A tryptophan, the only one in the binding site, stood at one edge of the surface that this 70-residue minibinder was designed to cover. The target was a probable DNA-binding transcriptional regulator from Pseudomonadota. All structures here were modelled, and every gain, loss or tie was a computational estimate rather than a measurement.

Target sequence: MKPHPYGLASTVLYEEGFWIIAPVSHAHEDLKLLLKSQPFIRFDRRAWAGRTIERELRAMRLRVQTSMELDSQDAIIQMVSSGLGVSIIPLSEHQVVSMTTLAVEPFGMPQKTRRVVLLEREDRPLGRLAAALANALKAHVLHDKP

Starting binder sequence: GAKITRVRIKAGMSIEERVEAVVDAIRRAFSESPSAARSIAETFKEEYAAVASPDDVKLPGEQEIAIVQN

Co-folded model of the target and the binder:
């Protein structure tokens, strides 16, 4: 991409927080302590979310006992919901509110977050294609489909 | 660190090639959640099909959009 620092359009579409997740049976417990004592289902460290989580765990000097490493958020949620351990994943606020099988706690102080943003050149917009992409991304956080 | 997923659209690409380029970018941006990638890609195809125009291929030069996750 050519450098055009003053000709870029930036659109923030949504935010997700990183959350410690555990089976709902642990809902009244300190989930940071559970990270130290329970099997940890790790996001694959070659993935962006996994690298981010690993970096933060190292910064906090928090050692976990990894029992499995998965590259799918969907699979991690299923394993934790089934009682196989605890994990850290990014979730939208809508997902956090709608989950009934998980206990959740913010990860990080302040909570680690990520934003999804579209950038395009103002002088060469993709028009309808970019608008459809933006709409699809926004719809995803409003309508969580299995 | 940010994850930056780029879609580059070249002059001469068909409508179908442009759509597939964006779908591939969605898959790369959301490689960590295949169900999200699939859902977003299907919604994108539906949204674009509803508004697509022959004029979409007449845009000049190379065009780019980036999905940034930071």
């Amino acid at each position: 991409m050519k450098p055009h620092p003053y000709g870029l359009a930036s659109t923030v579409l949504y935010e997700e927080g990183f959350w410690i997740i555990a089976p709902v049976s642990h809902a009244h417990e300190d989930l940071k302590l559970l990270l130290k004592s329970q099997p940890f289902i790790r996001f694959d460290r070659r993935a962006w979310a996994g690298r981010t989580i690993e970096r933060e765990l190292r910064a906090m000097r928090l050692r976990v006992q990894t029992s499995m490493e998965l590259d799918s958020q969907d699979a991690i949620i299923q394993m934790v919901s089934s009682g196989l351990g605890v994990s850290i994943i990014p979730l939208s606020e809508h997902q956090v509110v709608s989950m009934t099988t998980l206990a959740v706690e913010p990860f990080g102080m302040p909570q680690k977050t990520r934003r999804v943003v579209l950038l395009e050149r103002e002088d060469r917009p993709l028009g309808r294609l970019a608008a459809a992409l933006a709409n699809a991304l926004k719809a995803h956080v409003l309508h969580d489909k299995p | 660190g940010a994850k930056i997923t780029r879609v580059r659209i070249k002059a001469g690409m068909s409508i179908e090639e442009r759509v597939e380029a964006v779908v591939d970018a969605i898959r790369r941006a959301f490689s960590e959640s295949p169900s999200a990638a699939r859902s977003i890609a299907e919604t994108f195809k539906e949204e674009y099909a509803a508004v697509a125009s022959p004029d979409d291929v007449k845009l000049p030069g190379e065009q780019e959009i980036a999905i940034v996750q930071n």

That tryptophan, target W48, lay against binder K3. Elsewhere, the binder's first two helices covered a target helix bearing L129, A132, L133, A136 and L137. The binder's second strand ran alongside a target strand, with binder A66, V68 and N70 making backbone hydrogen bonds to target L119, V117 and R115, respectively. Each round altered the best design so far, and substitutions were carried forward only when predicted binding improved.

## Round 1: The first helix

In silico, R18Q left affinity on par with the starting design. Binder R18 had only grazed target L129, whereas the shorter, neutral glutamine packed against it. Binder V22 meanwhile lost its contact with that leucine, so one contact may simply have replaced another.

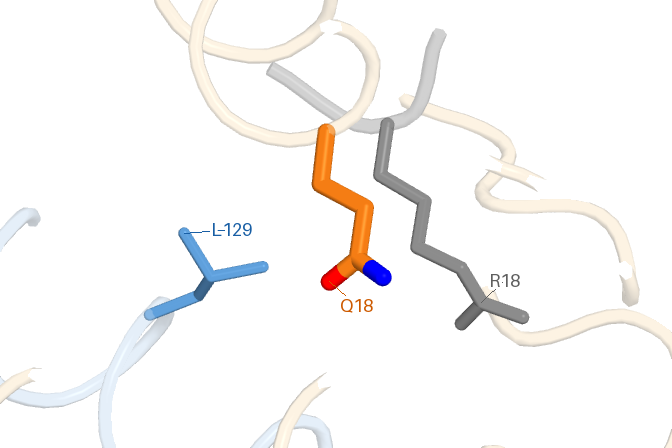
R18Q beside target L129, with the old side chain in gray, the new one in orange and target residues in blue. These views use one predicted model apiece and draw its polar contacts as dashes; the description keeps to bonds found in a majority of the models.

## Round 2: Early in the second helix

The A36D mutant was expected to bind much as the starting design did. The alanine had hardly reached target H140; the aspartate packed on it and hydrogen-bonded to target Q95. However, it also brought negative charge near target E16, and binder S33 lost its hydrogen bond to target D74. These effects plausibly cancelled.

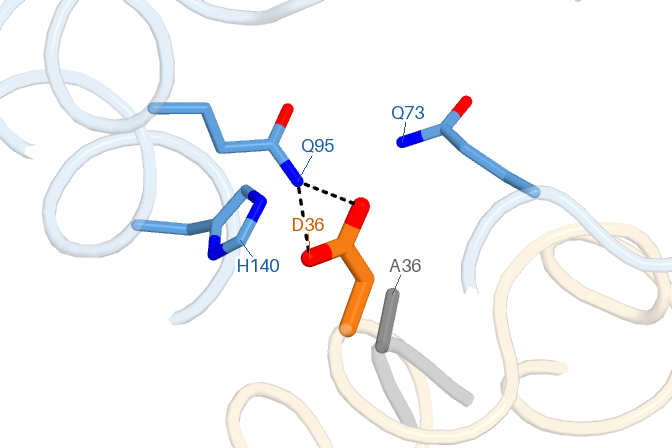
A36D with target Q73, Q95 and H140.

## Round 3: Helix and strand

Relative to the starting design, R18A/E62D/A66V was predicted to bind worse. Binder position 18 remained marginal to target L129, and V66 kept the backbone pairing with target L119. Binder E62's backbone had hydrogen-bonded to target R124, which D62 only brushed, and V22 again left target L129. These losses may have mattered, but no substitution could be blamed individually.

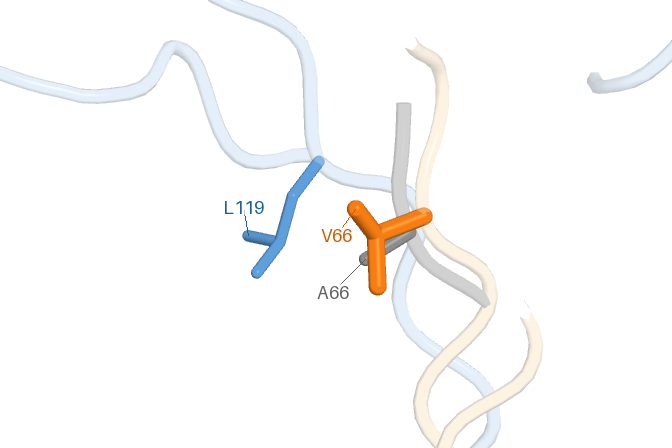
A66V beside target L119.

## Round 4: Both ends of the second helix

The computed verdict on P34V/V51S was essentially unchanged binding. Binder position 34 stayed at the fringe, near target D74. Serine at 51 gave up the valine's packing on target R128 but kept the backbone hydrogen bond, suggesting that the main chain mattered more there than the side chain.

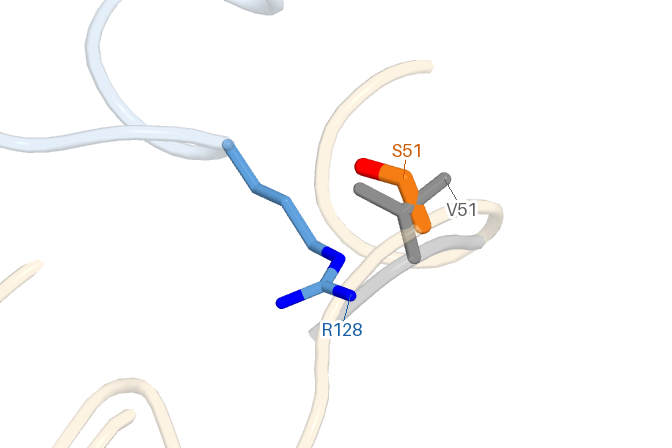
V51S beside target R128.

## Round 5: A serine and the C-terminus

S35A/N70H was flagged as lowering predicted affinity. Binder S35 had hydrogen-bonded to target D74 through both backbone and hydroxyl, and alanine retained only the backbone interaction. H70 paired with target R115 just as the asparagine had. Removing a hydroxyl suited to a carboxylate was the visible cost, although the histidine may also have contributed.

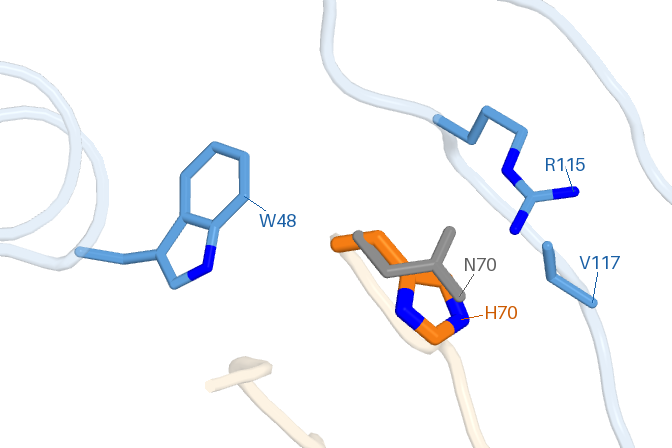
N70H with target W48, R115 and V117.

## Round 6: The loop and the second helix

The modelled outcome of E32D/S39Y was a gain in binding, making this the best design so far. Binder S39 had scarcely touched the target, but tyrosine reached far enough to pack on target H140 and H143. Binder F30 also gained contact with H140.

The shorter D32 kept its packing on target F43 and its backbone bond with target Q73. It gave up the glutamate's salt bridge to target R114, packing on A47, and hydrogen bonds to the W48 and A49 backbone. Aromatic packing against the histidines was the likelier benefit, though neither substitution was tested alone.

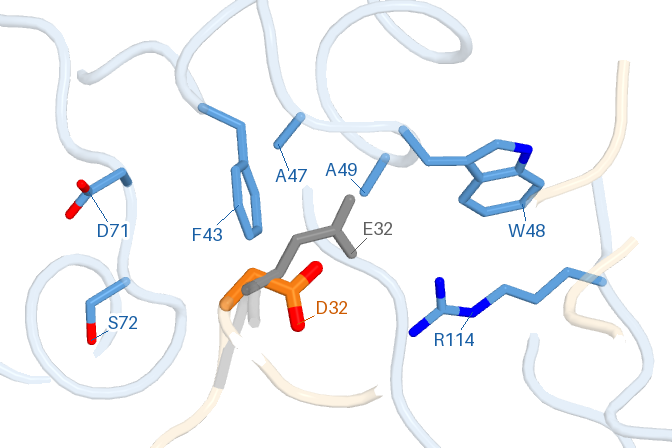
E32D with target F43, A47, W48, A49 and R114.

## Round 7: Along the second helix

Computed affinity for Y39F/E47M was level with the best design so far. Phenylalanine packed on target H140 and H143 as tyrosine had, suggesting that the ring mattered more than its hydroxyl. Methionine at binder position 47 traded contact with target A132 for N135 and A136, with no evident benefit.

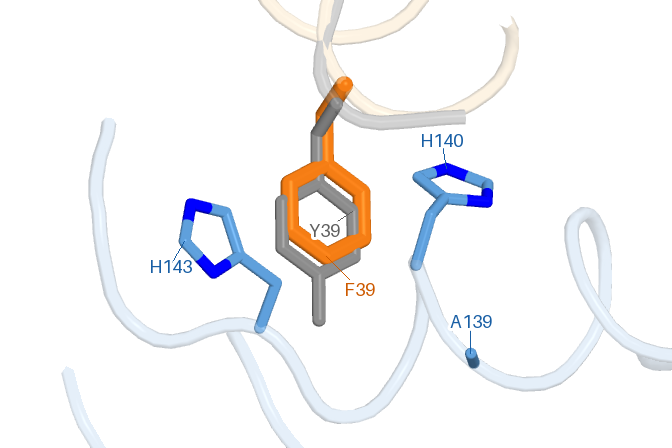
Y39F with target A139, H140 and H143.

## Round 8: A valine in each strand

The A2V/A66V mutant was expected to bind less tightly than the best design so far. Binder position 2 still only skimmed target W48. V66 added packing on target L119, while neighbouring binder I65 exchanged target E120 for L133. These contacts did not explain the decline, though A66V had now appeared in two variants predicted to be weaker.

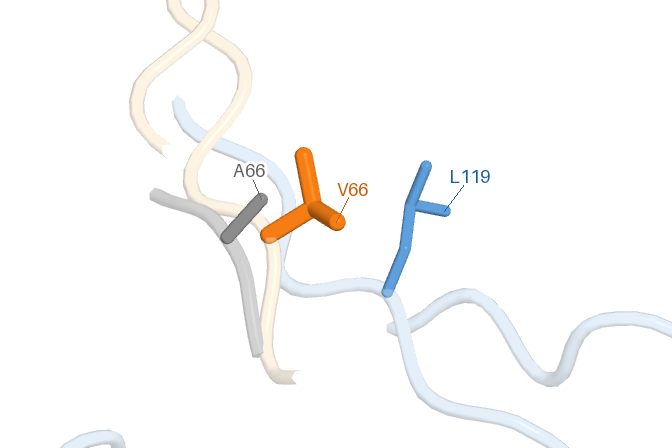
A66V against target L119.

## Round 9: The loop before the second strand

Relative to the best design so far, L59P probably bound about the same in the model. The leucine had lain at the margin of target P125 and L126, and proline made no lasting contact. Around target L129, binder I9 and V22 lost packing while R18 gained it. The leucine appeared dispensable.

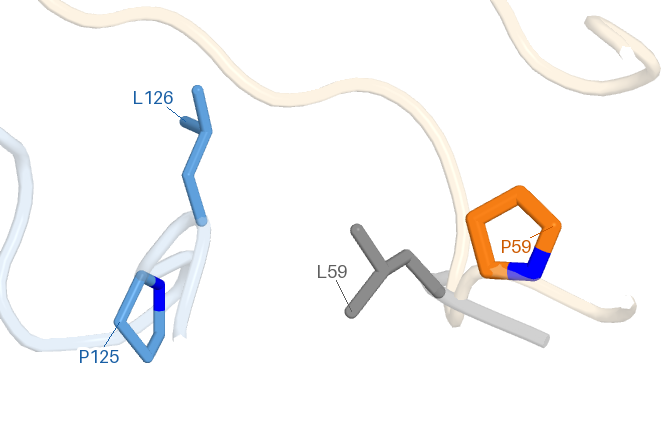
L59P near target P125 and L126.

## Round 10: Three scattered positions

The predicted verdict on I9L/P34A/N70L was greatly reduced binding. No reliable bound arrangement emerged, so there were no new contacts to interpret. Binder I9 had packed on target L126 and L129, P34 had been peripheral, and N70 had paired with target R115. Leucine's different branching might have disturbed the fit at position 9, but the cause remained unresolved.

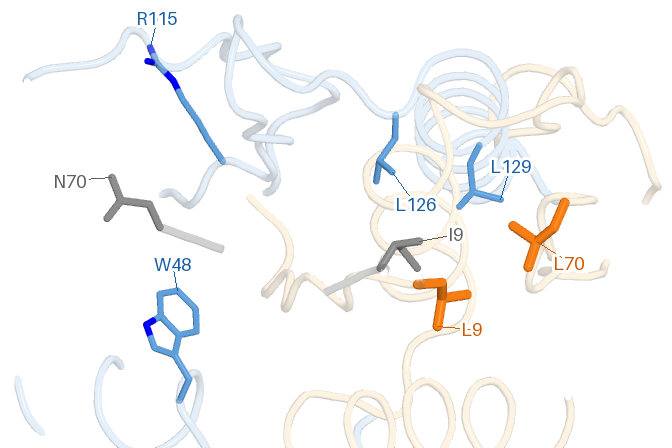
N70L and I9L laid onto the earlier design's pose, with target W48, R115, L126 and L129.

## Round 11: Helix, loop and C-terminus

F30Y/S53T/N70Q registered a rise in predicted affinity and became the best design so far. Binder Y30 preserved the phenylalanine's packing on target L137 and H140, and its hydroxyl added a hydrogen bond to target Y14. T53 remained marginal to target R128, and Q70 kept the backbone pairing with target R115.

Binder R18, V57 and L59 also gained packing on target L129, L126 and R124, respectively. The new hydrogen bond was an attractive explanation, but its contribution was not isolated.

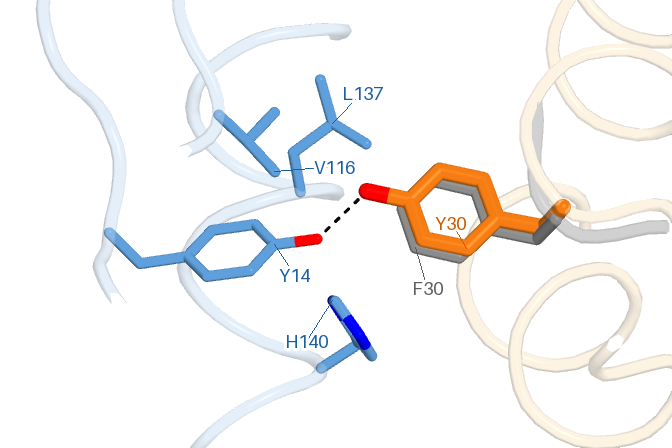
F30Y with target Y14, V116, L137 and H140.

## Round 12: The third helix

The computed outcome of V57Q was no real change in binding. Valine had packed on target L126, whereas the polar glutamine found no stable partner. Binder R18 lost contact with target L129, and binder L59 and P60 with target R124. These peripheral interactions apparently contributed little.

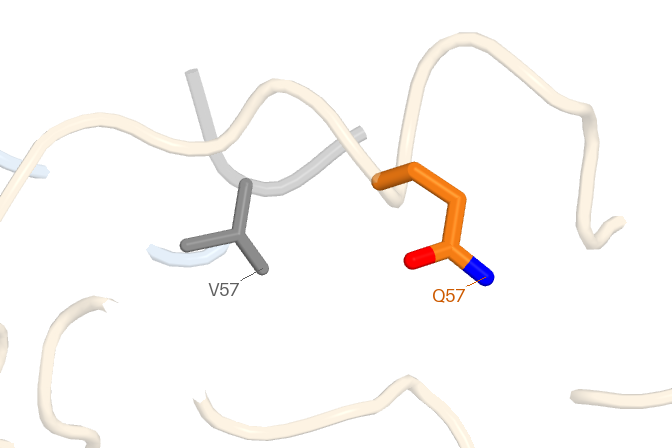
V57Q, with the old binder laid onto the new pose and no target residue close enough to draw.

## Round 13: The paired helices

In silico, I26E/F44H fell far below the best design so far in affinity, and no dependable pose was found. Binder I26 had packed on target L133, and F44 on target L129, A132 and L133. A carboxylate and a polar ring would be costly to bury against these nonpolar residues, which probably explained the drop, though their shares could not be separated.

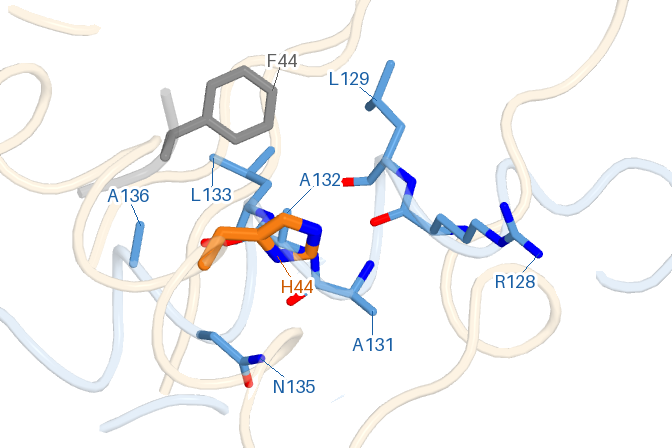
F44H laid onto the earlier design's pose, with target L129, A132, L133 and their neighbours.

## Round 14: The second helix and second strand

The I40S/I65M/A66I mutant was expected to bind more weakly than the best design so far. Serine replaced binder I40's packing on target A136, L137 and H140 with a hydrogen bond to the A136 backbone. M65 left target L118 and E120 for L129 and L133, while I66 added packing on target L119. Lost nonpolar coverage at 40 was a plausible cause, but a branched residue at 66 again accompanied a decline.

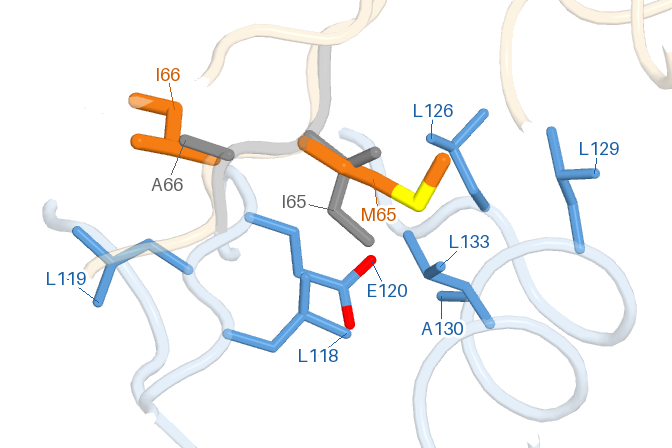
I65M and A66I with target L118, L119, E120, L126, L129, A130 and L133.

## Round 15: A tyrosine and the C-terminus

Relative to the best design so far, Y48I/Q70L was predicted to bind far worse. Binder I48 still touched target R128, L129 and A132, and L70 added packing on target R115. However, binder I9 lost target L126 and L129, and V22 lost L129. Removing the ring may have loosened this hydrophobic cluster, although leucine at 70 had also featured in the large drop of round 10.

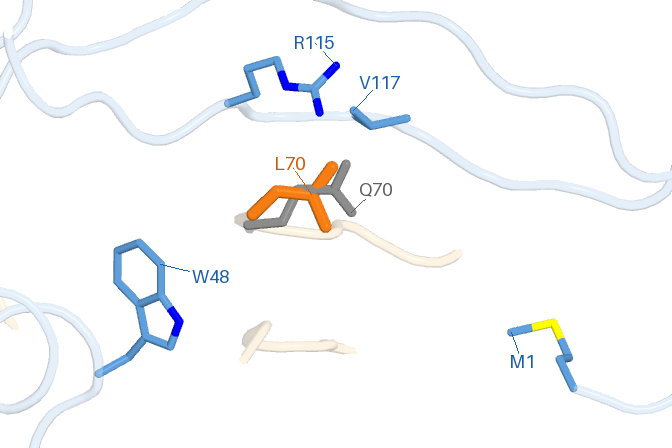
Q70L with target M1, W48, R115 and V117.

## Round 16: The first strand and second helix

The modelled verdict on A2I/Y48F was reduced binding. Binder I2, like alanine, hardly met target W48, and F48 kept the tyrosine's contacts with target R128, L129 and A132. Some peripheral contacts disappeared and others formed, offering no clear explanation. Either the missing hydroxyl or the extra bulk at position 2, also present in round 8, could have been responsible.

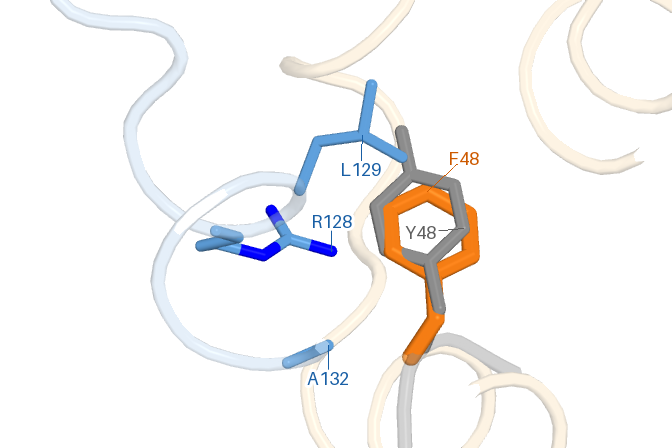
Y48F with target R128, L129 and A132.

## Round 17: The start of the second strand

Q63L was marked by higher predicted affinity and was carried forward. The glutamine had hydrogen-bonded to the backbone of target R124 and P125 and packed on R124 and L126. Leucine instead settled against target L118, E120, L126 and A130, the pocket originally occupied by binder I65, which now packed on target L133.

The strand had slipped by two residues: binder E64, A66, V68 and Q70 now paired with target L119, V117, R115 and T113, respectively. Because this substitution came alone, the gain could be assigned to it, probably because leucine suited the largely nonpolar pocket and favored the new register.

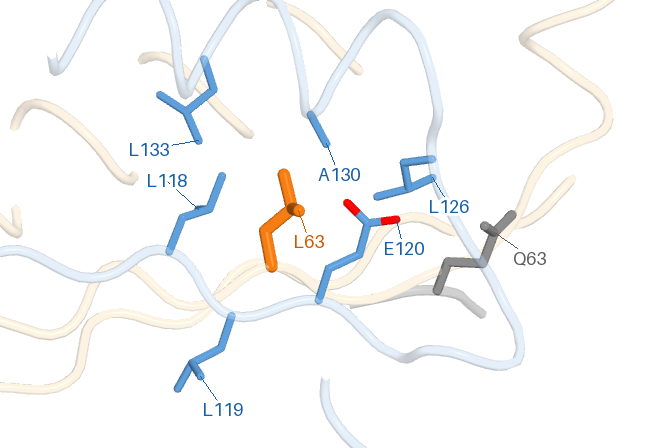
Q63L with target L118, L119, E120, L126, A130 and L133, the old binder laid onto the new pose.

## What the predictions favored

The best design overall carried F30Y/E32D/S39Y/S53T/Q63L/N70Q. It had a confidently modelled interface and was predicted to bind far better than the starting design.

Final binder sequence: GAKITRVRIKAGMSIEERVEAVVDAIRRAYSDSPSAARYIAETFKEEYAAVATPDDVKLPGELEIAIVQQ

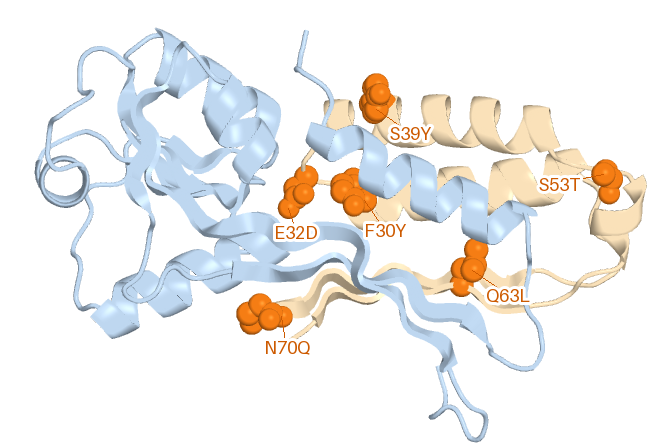
The final complex, with the target in pale blue, the binder in pale orange and side chains that differ from the start as orange spheres.

The predictions favored hydrophobic coverage of the target helix from L129 to L137, supplied by binder I9, V22, I26, I40, F44 and Y48. Near target H140, they favored an aromatic ring at binder position 39 and tyrosine at 30, whose hydroxyl could reach target Y14. Binder S35 offered a hydroxyl to target D74. Along the target strand, the preferred arrangement combined backbone pairing with leucine at binder position 63, seated between target L118 and L126.

They disfavored variants with polar residues at binder positions 26, 40 or 44, replacements for Y48, branched residues at 2 or 66, or leucine at 70. Those warnings all came from combined substitutions tested before the strand shifted, so each was provisional. Binder positions 57 and 59 tolerated change, while the models consistently favored keeping the central nonpolar patch covered.